# Design review: a nanobody against a Lactobacillaceae AcrR family regulator

Target, an AcrR family transcriptional regulator: MATTHRKRGAELEAAILKAAWEVMQQTGYDQMTMADIARAAHTNKNTIYRRWDTKFEVISEAGKHYFETHPDLIKFAVPNTGNLRADLIALMTLPLPAVQAMGIHNLKALALDMFPRVSSVKFDFMNDNYFQRFLNDILINADKRGDLKTPPAEIPAAAKGQPTLLMLSYVLSERPYDAAAVVSLVDDILLPVLTR

Starting binder, a 120-residue nanobody (VHH): EVQLVESGGGLVQPGGSLRLSCAASGFLISGYRMSWVRQAPGKGLEWIGRIMAEGDKDYNPSLKSLVTISRDNSKNTLYLQMNSLRAEDTATYYCATRISGDSDHYKYYWGQGTTVTVSS

Computed backbone of the complex, before any changes:
Amino acid sequence: MATTHRKRGAELEAAILKAAWEVMQQTGYDQMTMADIARAAHTNKNTIYRRWDTKFEVISEAGKHYFETHPDLIKFAVPNTGNLRADLIALMTLPLPAVQAMGIHNLKALALDMFPRVSSVKFDFMNDNYFQRFLNDILINADKRGDLKTPPAEIPAAAKGQPTLLMLSYVLSERPYDAAAVVSLVDDILLPVLTR
Amino acid sequence: EVQLVESGGGLVQPGGSLRLSCAASGFLISGYRMSWVRQAPGKGLEWIGRIMAEGDKDYNPSLKSLVTISRDNSKNTLYLQMNSLRAEDTATYYCATRISGDSDHYKYYWGQGTTVTVSS
Repeated sequence: MATTHRKRGAELEAAILKAAWEVMQQTGYDQMTMADIARAAHTNKNTIYRRWDTKFEVISEAGKHYFETHPDLIKFAVPNTGNLRADLIALMTLPLPAVQAMGIHNLKALALDMFPRVSSVKFDFMNDNYFQRFLNDILINADKRGDLKTPPAEIPAAAKGQPTLLMLSYVLSERPYDAAAVVSLVDDILLPVLTR
Repeated sequence: EVQLVESGGGLVQPGGSLRLSCAASGFLISGYRMSWVRQAPGKGLEWIGRIMAEGDKDYNPSLKSLVTISRDNSKNTLYLQMNSLRAEDTATYYCATRISGDSDHYKYYWGQGTTVTVSS
């Protein structure tokens, strides 16, 4: 039964992640505790702490597990439709499944819990995230089509940083982030600042 | 850079008490697990206990009645209170932490240690 022990370990890990996700939905990220997760998973806190040091780590991994088991909810690829506006809308639409699955309040609470994680290993979230990487590719493709007045390398960093900042603004203020918000952000801010 | 600096060691009589400190810099201890470990002369490392970011504590069962781990997040300092000290508690005492990297790998950090000698 060596495979049973290995499967039980992996099954326990998945059960903990599932329980953590459900506890967050029921109790809210702020209020949930490692004890709540342990109770929901029918285990003890020490079993959880052997794998994850914080509830931030547990919920981050639970989110990854959730989307891995629901692959139709996210297509994590660079938008390349041949139209700059459509690609920017697709870019800003990528967070919607996470907003829907967590709710804006839990997403804010998780983001705020990130601050105690400061270390000498620099978190460069503003400059090294999928918004920045995908936007760079979108702009390169738009330039090849002749859709830009300014070469991508010459577009100001502040303009290219807007997807991340706009998303953070909605999360921290708990503003509804939906399809209408995405269209408004693209038409009112992103497209004008990136095509000047 | 991450740094951990232990202090408060020294000579103490059997039965005495001592509080060790661990000053942390480069990160906020409130966000990470913090551990105490010791090494008696000529012996291997012995885990004493830990405090988690959420405040949960866990101790080596053989030392549980003799030690208390605490922290002051405003001073970014971890403490180890030791009571009823015995000659076998003579050791170098280290604080330690681990910080997760990009791919679920932890980087481990240790202080240089502070020496406690229990002797008549």

Numbering is sequential along each chain and follows no antibody scheme. Nothing here is measured in a lab: the structures are predicted, and each outcome is judged from the computed interface.

## The site

The site spans the target's helical residues K45, N46, Y49, E57 and E61, a loop carrying D53, and a separate loop around R117. In the starting model, the binder's CDR1 meets target R117 through G31 and Y32, while its R33 reaches target Y49 and D53. CDR2 faces target K45, N46, Y49 and D53. CDR3 lies along an acidic stretch formed by target D53, E57 and E61.

## The acidic stretch and the edges of the site

Benchmarked against the starting design, the CDR3 mutation Y106N ranks far lower for predicted binding. The binder's tyrosine rests against target D53 and E57 and hydrogen-bonds to E57. With asparagine, the model finds no reliable placement for the binder. Asparagine can form hydrogen bonds, but it probably lacks the reach and broad surface of the ring. The starting design remains the current lead.

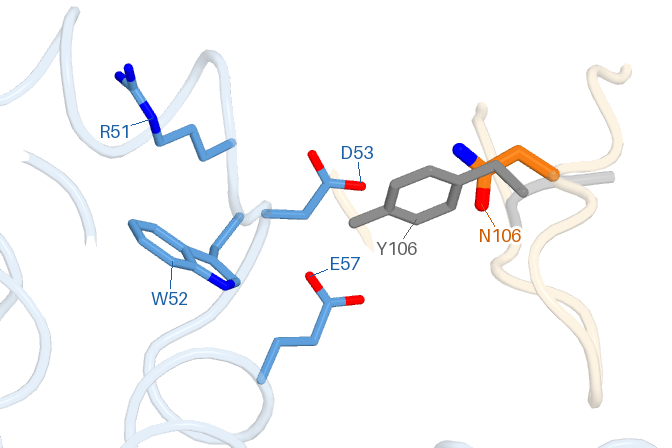
Y106N beside target R51, W52, D53 and E57, with the old side chain in gray, the new one in orange and target residues in blue. Only one of the repeated predictions is pictured each time, with dashes for its possible hydrogen bonds; the text follows the consensus of the predictions, so the two can differ.

The status of G26Q, in CDR1, is that predicted affinity stays about level with the current lead. The binder's glycine only grazes target S119 and S120, while the glutamine variant forms a backbone-to-backbone hydrogen bond with S120. That bond does not use the new side chain and seems to add little at this edge of the site. G26 stays.

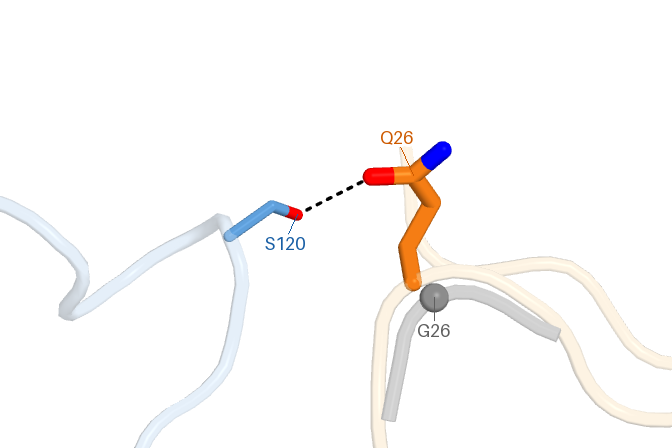
G26Q shown with target S120.

I'd call E54M, in CDR2, a loss for predicted binding. The binder's glutamate makes only glancing contact with target M34, Y49 and K55, yet the methionine variant cannot be placed with confidence. Such light contacts do not explain the drop, although a negative charge near target K55 may be useful. E54 is kept.

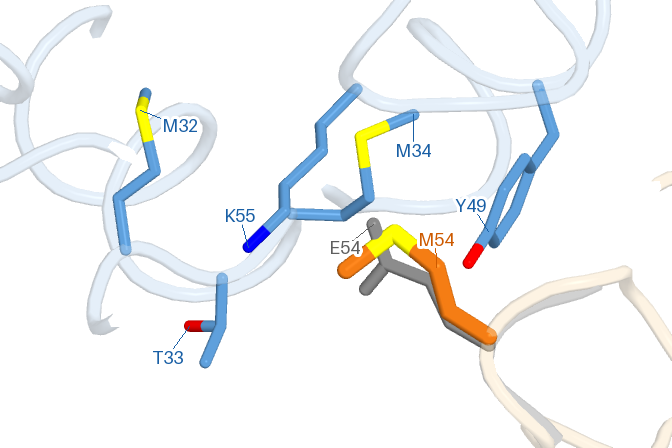
E54M among target M32, T33, M34, Y49 and K55.

With the CDR1 mutation R33D, the modelled complex is likely far looser than with the current lead. The binder's arginine lies against target D53, forms a salt bridge with it and hydrogen-bonds to the backbone of target Y49. The aspartate variant has no dependable pose. A short acidic side chain would give up those interactions and probably repel D53, and the mutation is dropped.

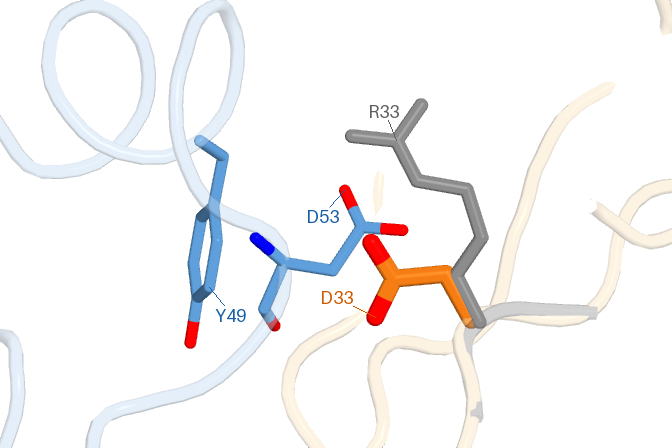
R33D, laid onto the earlier design's pose, with target Y49 and D53.

The bottom line on S100Y, in CDR3, is improved predicted binding. The binder's serine hydrogen-bonds to target E57, whereas tyrosine lies against E57 and extends its hydrogen bonding to target E61. The ring plausibly covers more surface while still offering a hydroxyl to an acidic partner.

Elsewhere, binder E54 gains a hydrogen bond to the backbone of target M34, and binder Y106 gains one to the backbone of target D53. Binder D56 loses its packing against target K45. The benefit may therefore be spread across the interface. This design becomes the current lead.

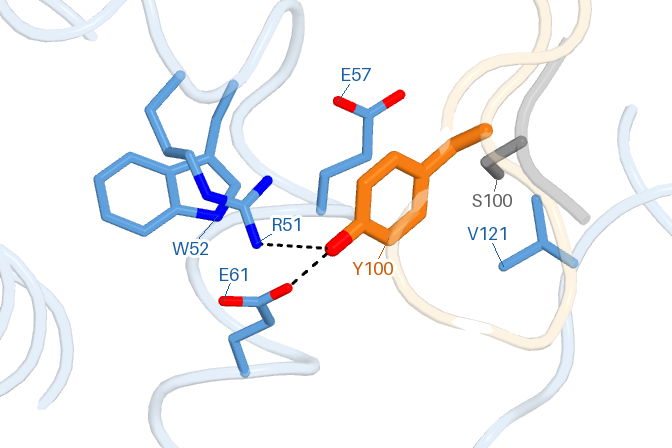
S100Y with target R51, W52, E57, E61 and V121.

## CDR1 and the target's R117 loop

If the binder takes on G31L, its engagement with the target is predicted to be enhanced. Glycine offers only a backbone hydrogen bond to target R117. Leucine keeps that bond and settles against target P116 and R117, where the proline ring and the arginine's carbon chain probably suit a nonpolar neighbour. Binder K107 also comes near the like-charged target K122, evidently without cancelling the gain. G31L joins S100Y in the current lead.

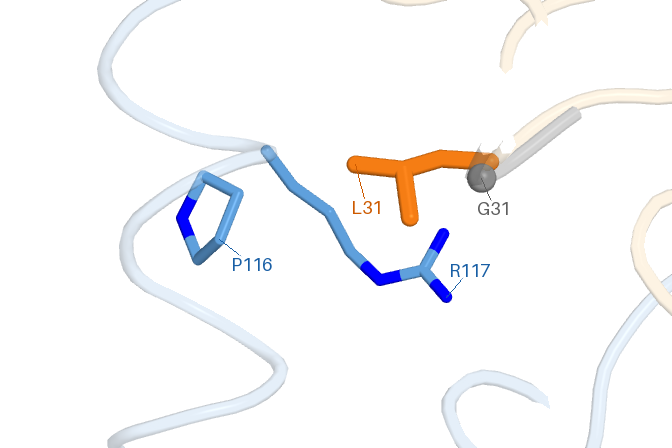
G31L next to target P116 and R117.

Set against the current lead, the F27Q design ranks about equally for predicted binding. The binder's phenylalanine has no persistent contact with the target, and glutamine merely brushes target R117. This position appears to contribute little directly, which would explain why so large a change in chemistry is tolerated. The mutation is not carried forward.

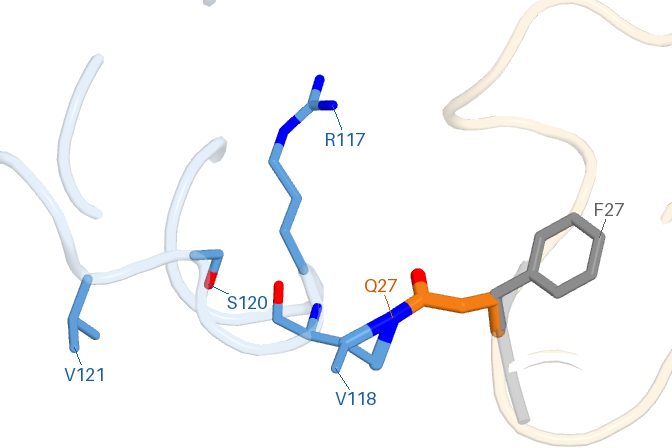
F27Q with target R117, V118, S120 and V121.

## Around target D53

For R33Q, the status is a predicted affinity sharply diminished from the current lead. Glutamine still touches target D53, but the salt bridge and the hydrogen bond to the target's Y49 backbone are gone. In CDR2, binder R50 also loses its hydrogen bond to target N46, and binder D56 its packing on target Y49. Since a neutral replacement fares badly too, repulsion is unlikely to be the whole story for R33D. The arginine's own charge and reach seem to matter, and it stays.

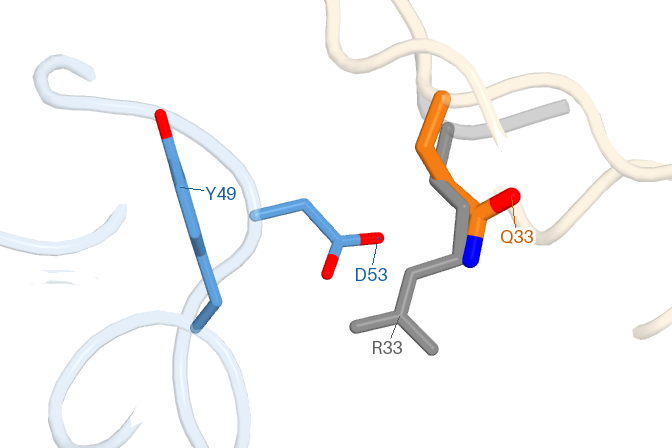
R33Q beside target Y49 and D53.

I'd call R98K, in CDR3, a heavy loss for predicted binding. In the current lead, binder R98 forms a salt bridge with target D53 and a hydrogen bond to the backbone of target Y49. Lysine preserves the charge, yet no convincing pose emerges. The likely lesson is that arginine's flat, branched tip can engage both partners in a way that lysine's amine cannot. R98 is retained.

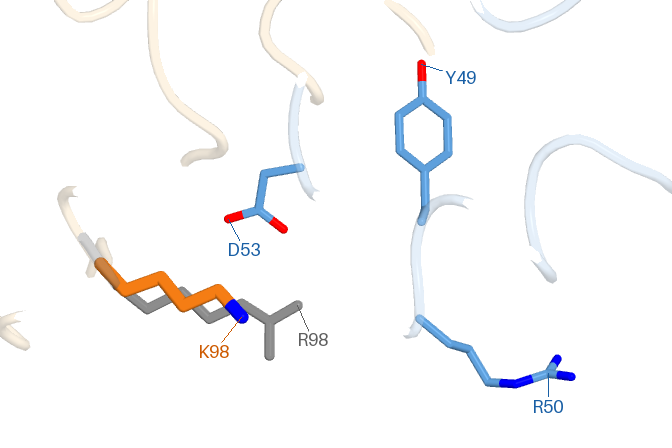
R98K with target Y49, R50 and D53.

The predicted complex bearing Y106F is likely looser than that of the current lead. Phenylalanine keeps a ring against target D53 and also meets target R51, but it loses the packing on target E57 and the hydrogen bonds to E57 and the D53 backbone. Nearby, binder R98 gains packing on target D53, while binder D56 loses it on target Y49. As the mutation removes only a hydroxyl, that group appears to help hold the ring in place. Y106 stays.

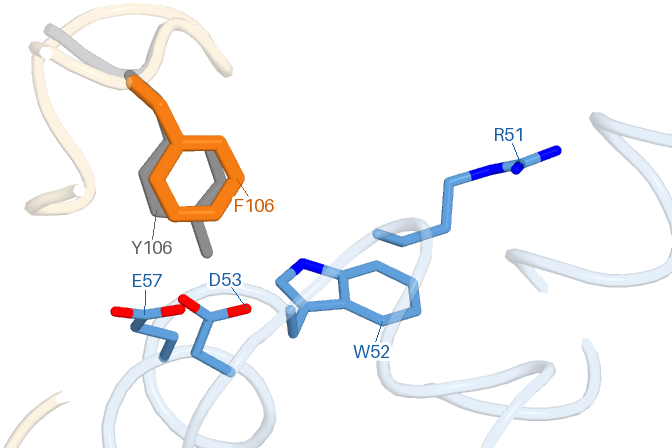
Y106F among target R51, W52, D53 and E57.

## The CDR1 and CDR2 flanks

The bottom line on Y32A, in CDR1, is that predicted binding is essentially unaffected. In the current lead, the binder's tyrosine only skims target R117, and alanine makes no lasting contact. The pose shifts, and binder K107 is no longer close to target K122. The ring seems dispensable in this setting, but removing it brings no clear gain, so Y32 is kept.

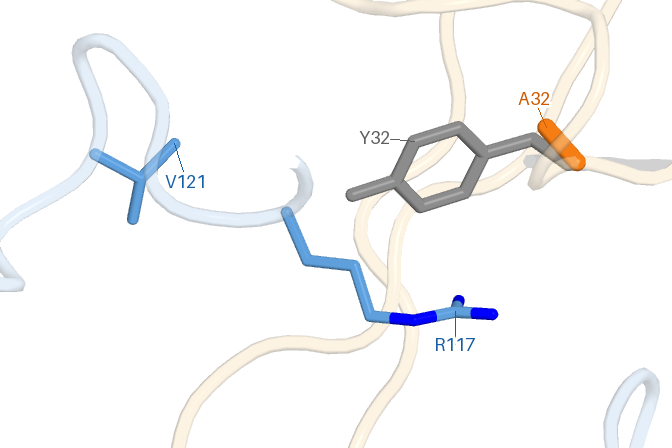
Y32A shown with target R117 and V121.

If the binder takes on E54N, its engagement is expected to be severely impaired. Binder E54 now rests against target M34 and hydrogen-bonds to its backbone, whereas the asparagine variant gives no trustworthy pose. Asparagine is polar but shorter, and the methionine tried earlier is long but nonpolar. Neither is charged, so the two results suggest a need for a carboxylate at glutamate's reach. The current lead is unchanged.

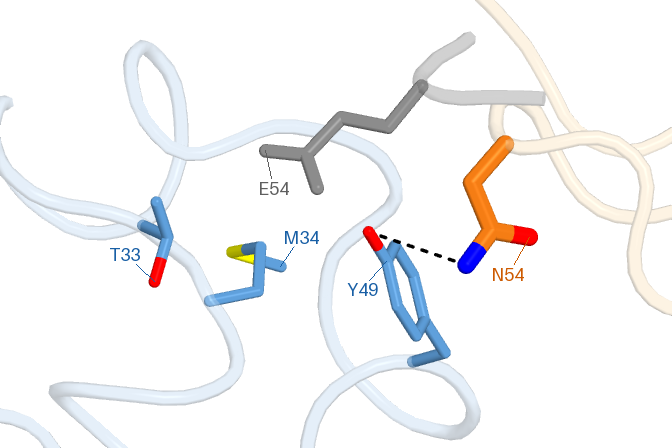
E54N beside target T33, M34 and Y49.

## The rim at target E61 and P116

Benchmarked against the current lead, the CDR3 mutation D102G ranks higher for predicted binding. The binder's aspartate has no stable target contact, and glycine itself hardly reaches target E61. The new bonds form nearby: the backbone of binder S103 hydrogen-bonds to target E61, and binder Y106 to the backbone of target R51. The close approach of binder K107 to target K122 also disappears. Removing a negative charge near an acidic surface may help, as may glycine's backbone freedom, and this design cannot separate the two. D102G is carried forward.

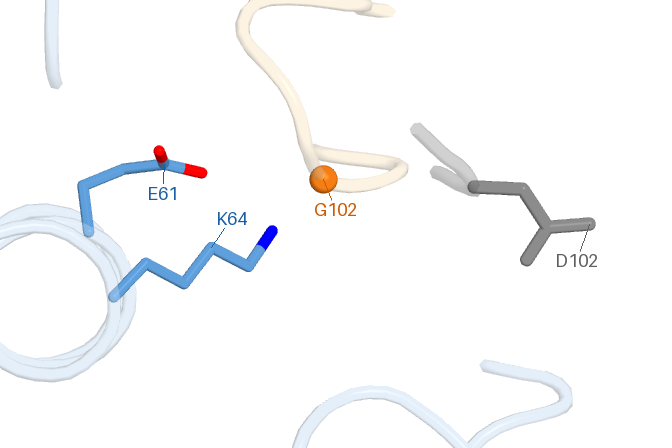
D102G, with the old binder laid onto the new pose, near target E61 and K64.

The status of L31Q, in CDR1, is diminished predicted affinity relative to the new lead. Glutamine keeps the contact with target P116 and the backbone hydrogen bond to target R117, but no longer lies against R117. Binder R98 also loses its bond to the target's Y49 backbone. Taken with the glycine comparison, this suggests that nonpolar packing matters here more than size alone. L31 stays.

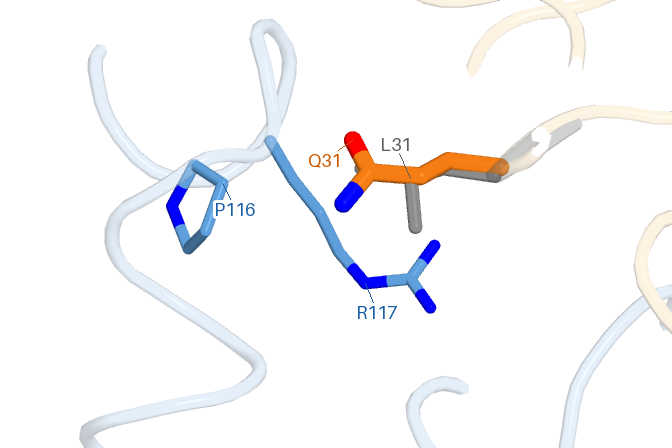
L31Q next to target P116 and R117.

## CDR3 at the centre of the site

I'd call Y106S a loss for modelled binding. The binder's tyrosine covers target D53 and E57 and hydrogen-bonds to E57 and the backbones of target R51 and D53, while serine holds no consistent contact. The pose shifts, giving binder R98 a salt bridge with target E57 and binder Y100 a contact with target F56. In exchange, binder Y32 and I99 lose their interactions with target V118, and binder R98 its bond to target Y49. A hydroxyl without the ring probably falls short of its partners, and the mutation is set aside.

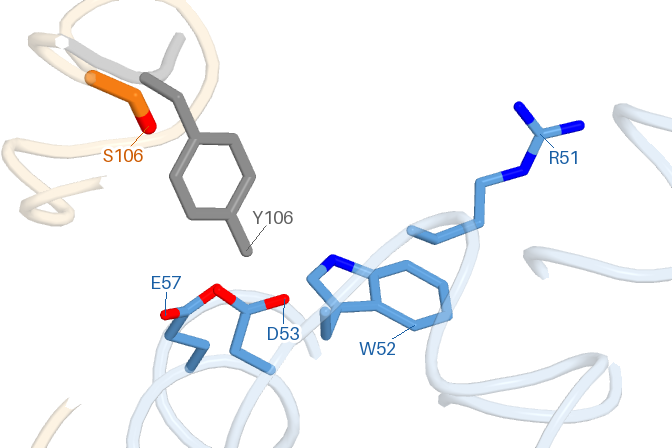
Y106S with target R51, W52, D53 and E57.

With R98Q, the computed complex is likely much looser than with the current lead. Glutamine cannot reproduce the arginine's salt bridge to target D53, and the model no longer settles on a pose, so it is unclear whether the bond to target Y49 could survive. Read alongside R98K, this implies that neither charge nor hydrogen-bonding ability is enough without arginine's shape. R98 stays.

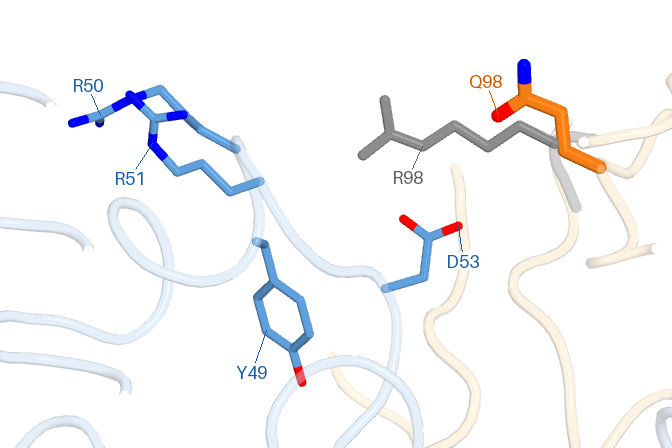
R98Q among target Y49, R50, R51 and D53.

## The interface as a whole

The best design carries G31L, S100Y and D102G: EVQLVESGGGLVQPGGSLRLSCAASGFLISLYRMSWVRQAPGKGLEWIGRIMAEGDKDYNPSLKSLVTISRDNSKNTLYLQMNSLRAEDTATYYCATRIYGGSDHYKYYWGQGTTVTVSS

It ranks far above the starting design for predicted binding, and its interface is modelled with moderate confidence.

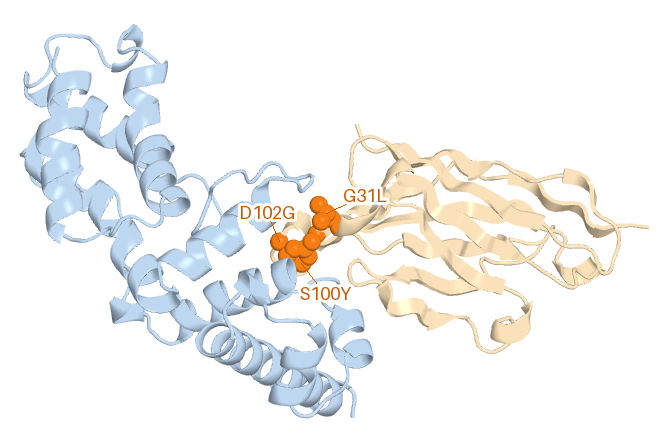
The final complex, with the target in pale blue, the binder in pale orange and the side chains that differ from the start as orange spheres.

The predictions favor a binder anchored on target D53 and the Y49 backbone by arginines at binder positions 33 and 98. Along the acidic stretch they favor tyrosines at binder positions 100 and 106, with both ring and hydroxyl apparently needed at 106. On the flanks, they prefer the binder's glutamate at 54 against target M34, leucine at 31 against target P116 and R117, and glycine over aspartate at 102 near target E61. Binder R50, M52 and D56 also make contacts, but their importance is untested.

Binder positions 26, 27 and 32 each tolerate the one mutation tried, without predicted benefit. The changes to avoid, on this evidence, are replacing either anchoring arginine (even with lysine at 98), trimming Y106, removing the carboxylate at 54, and trading the leucine at 31 for a polar side chain.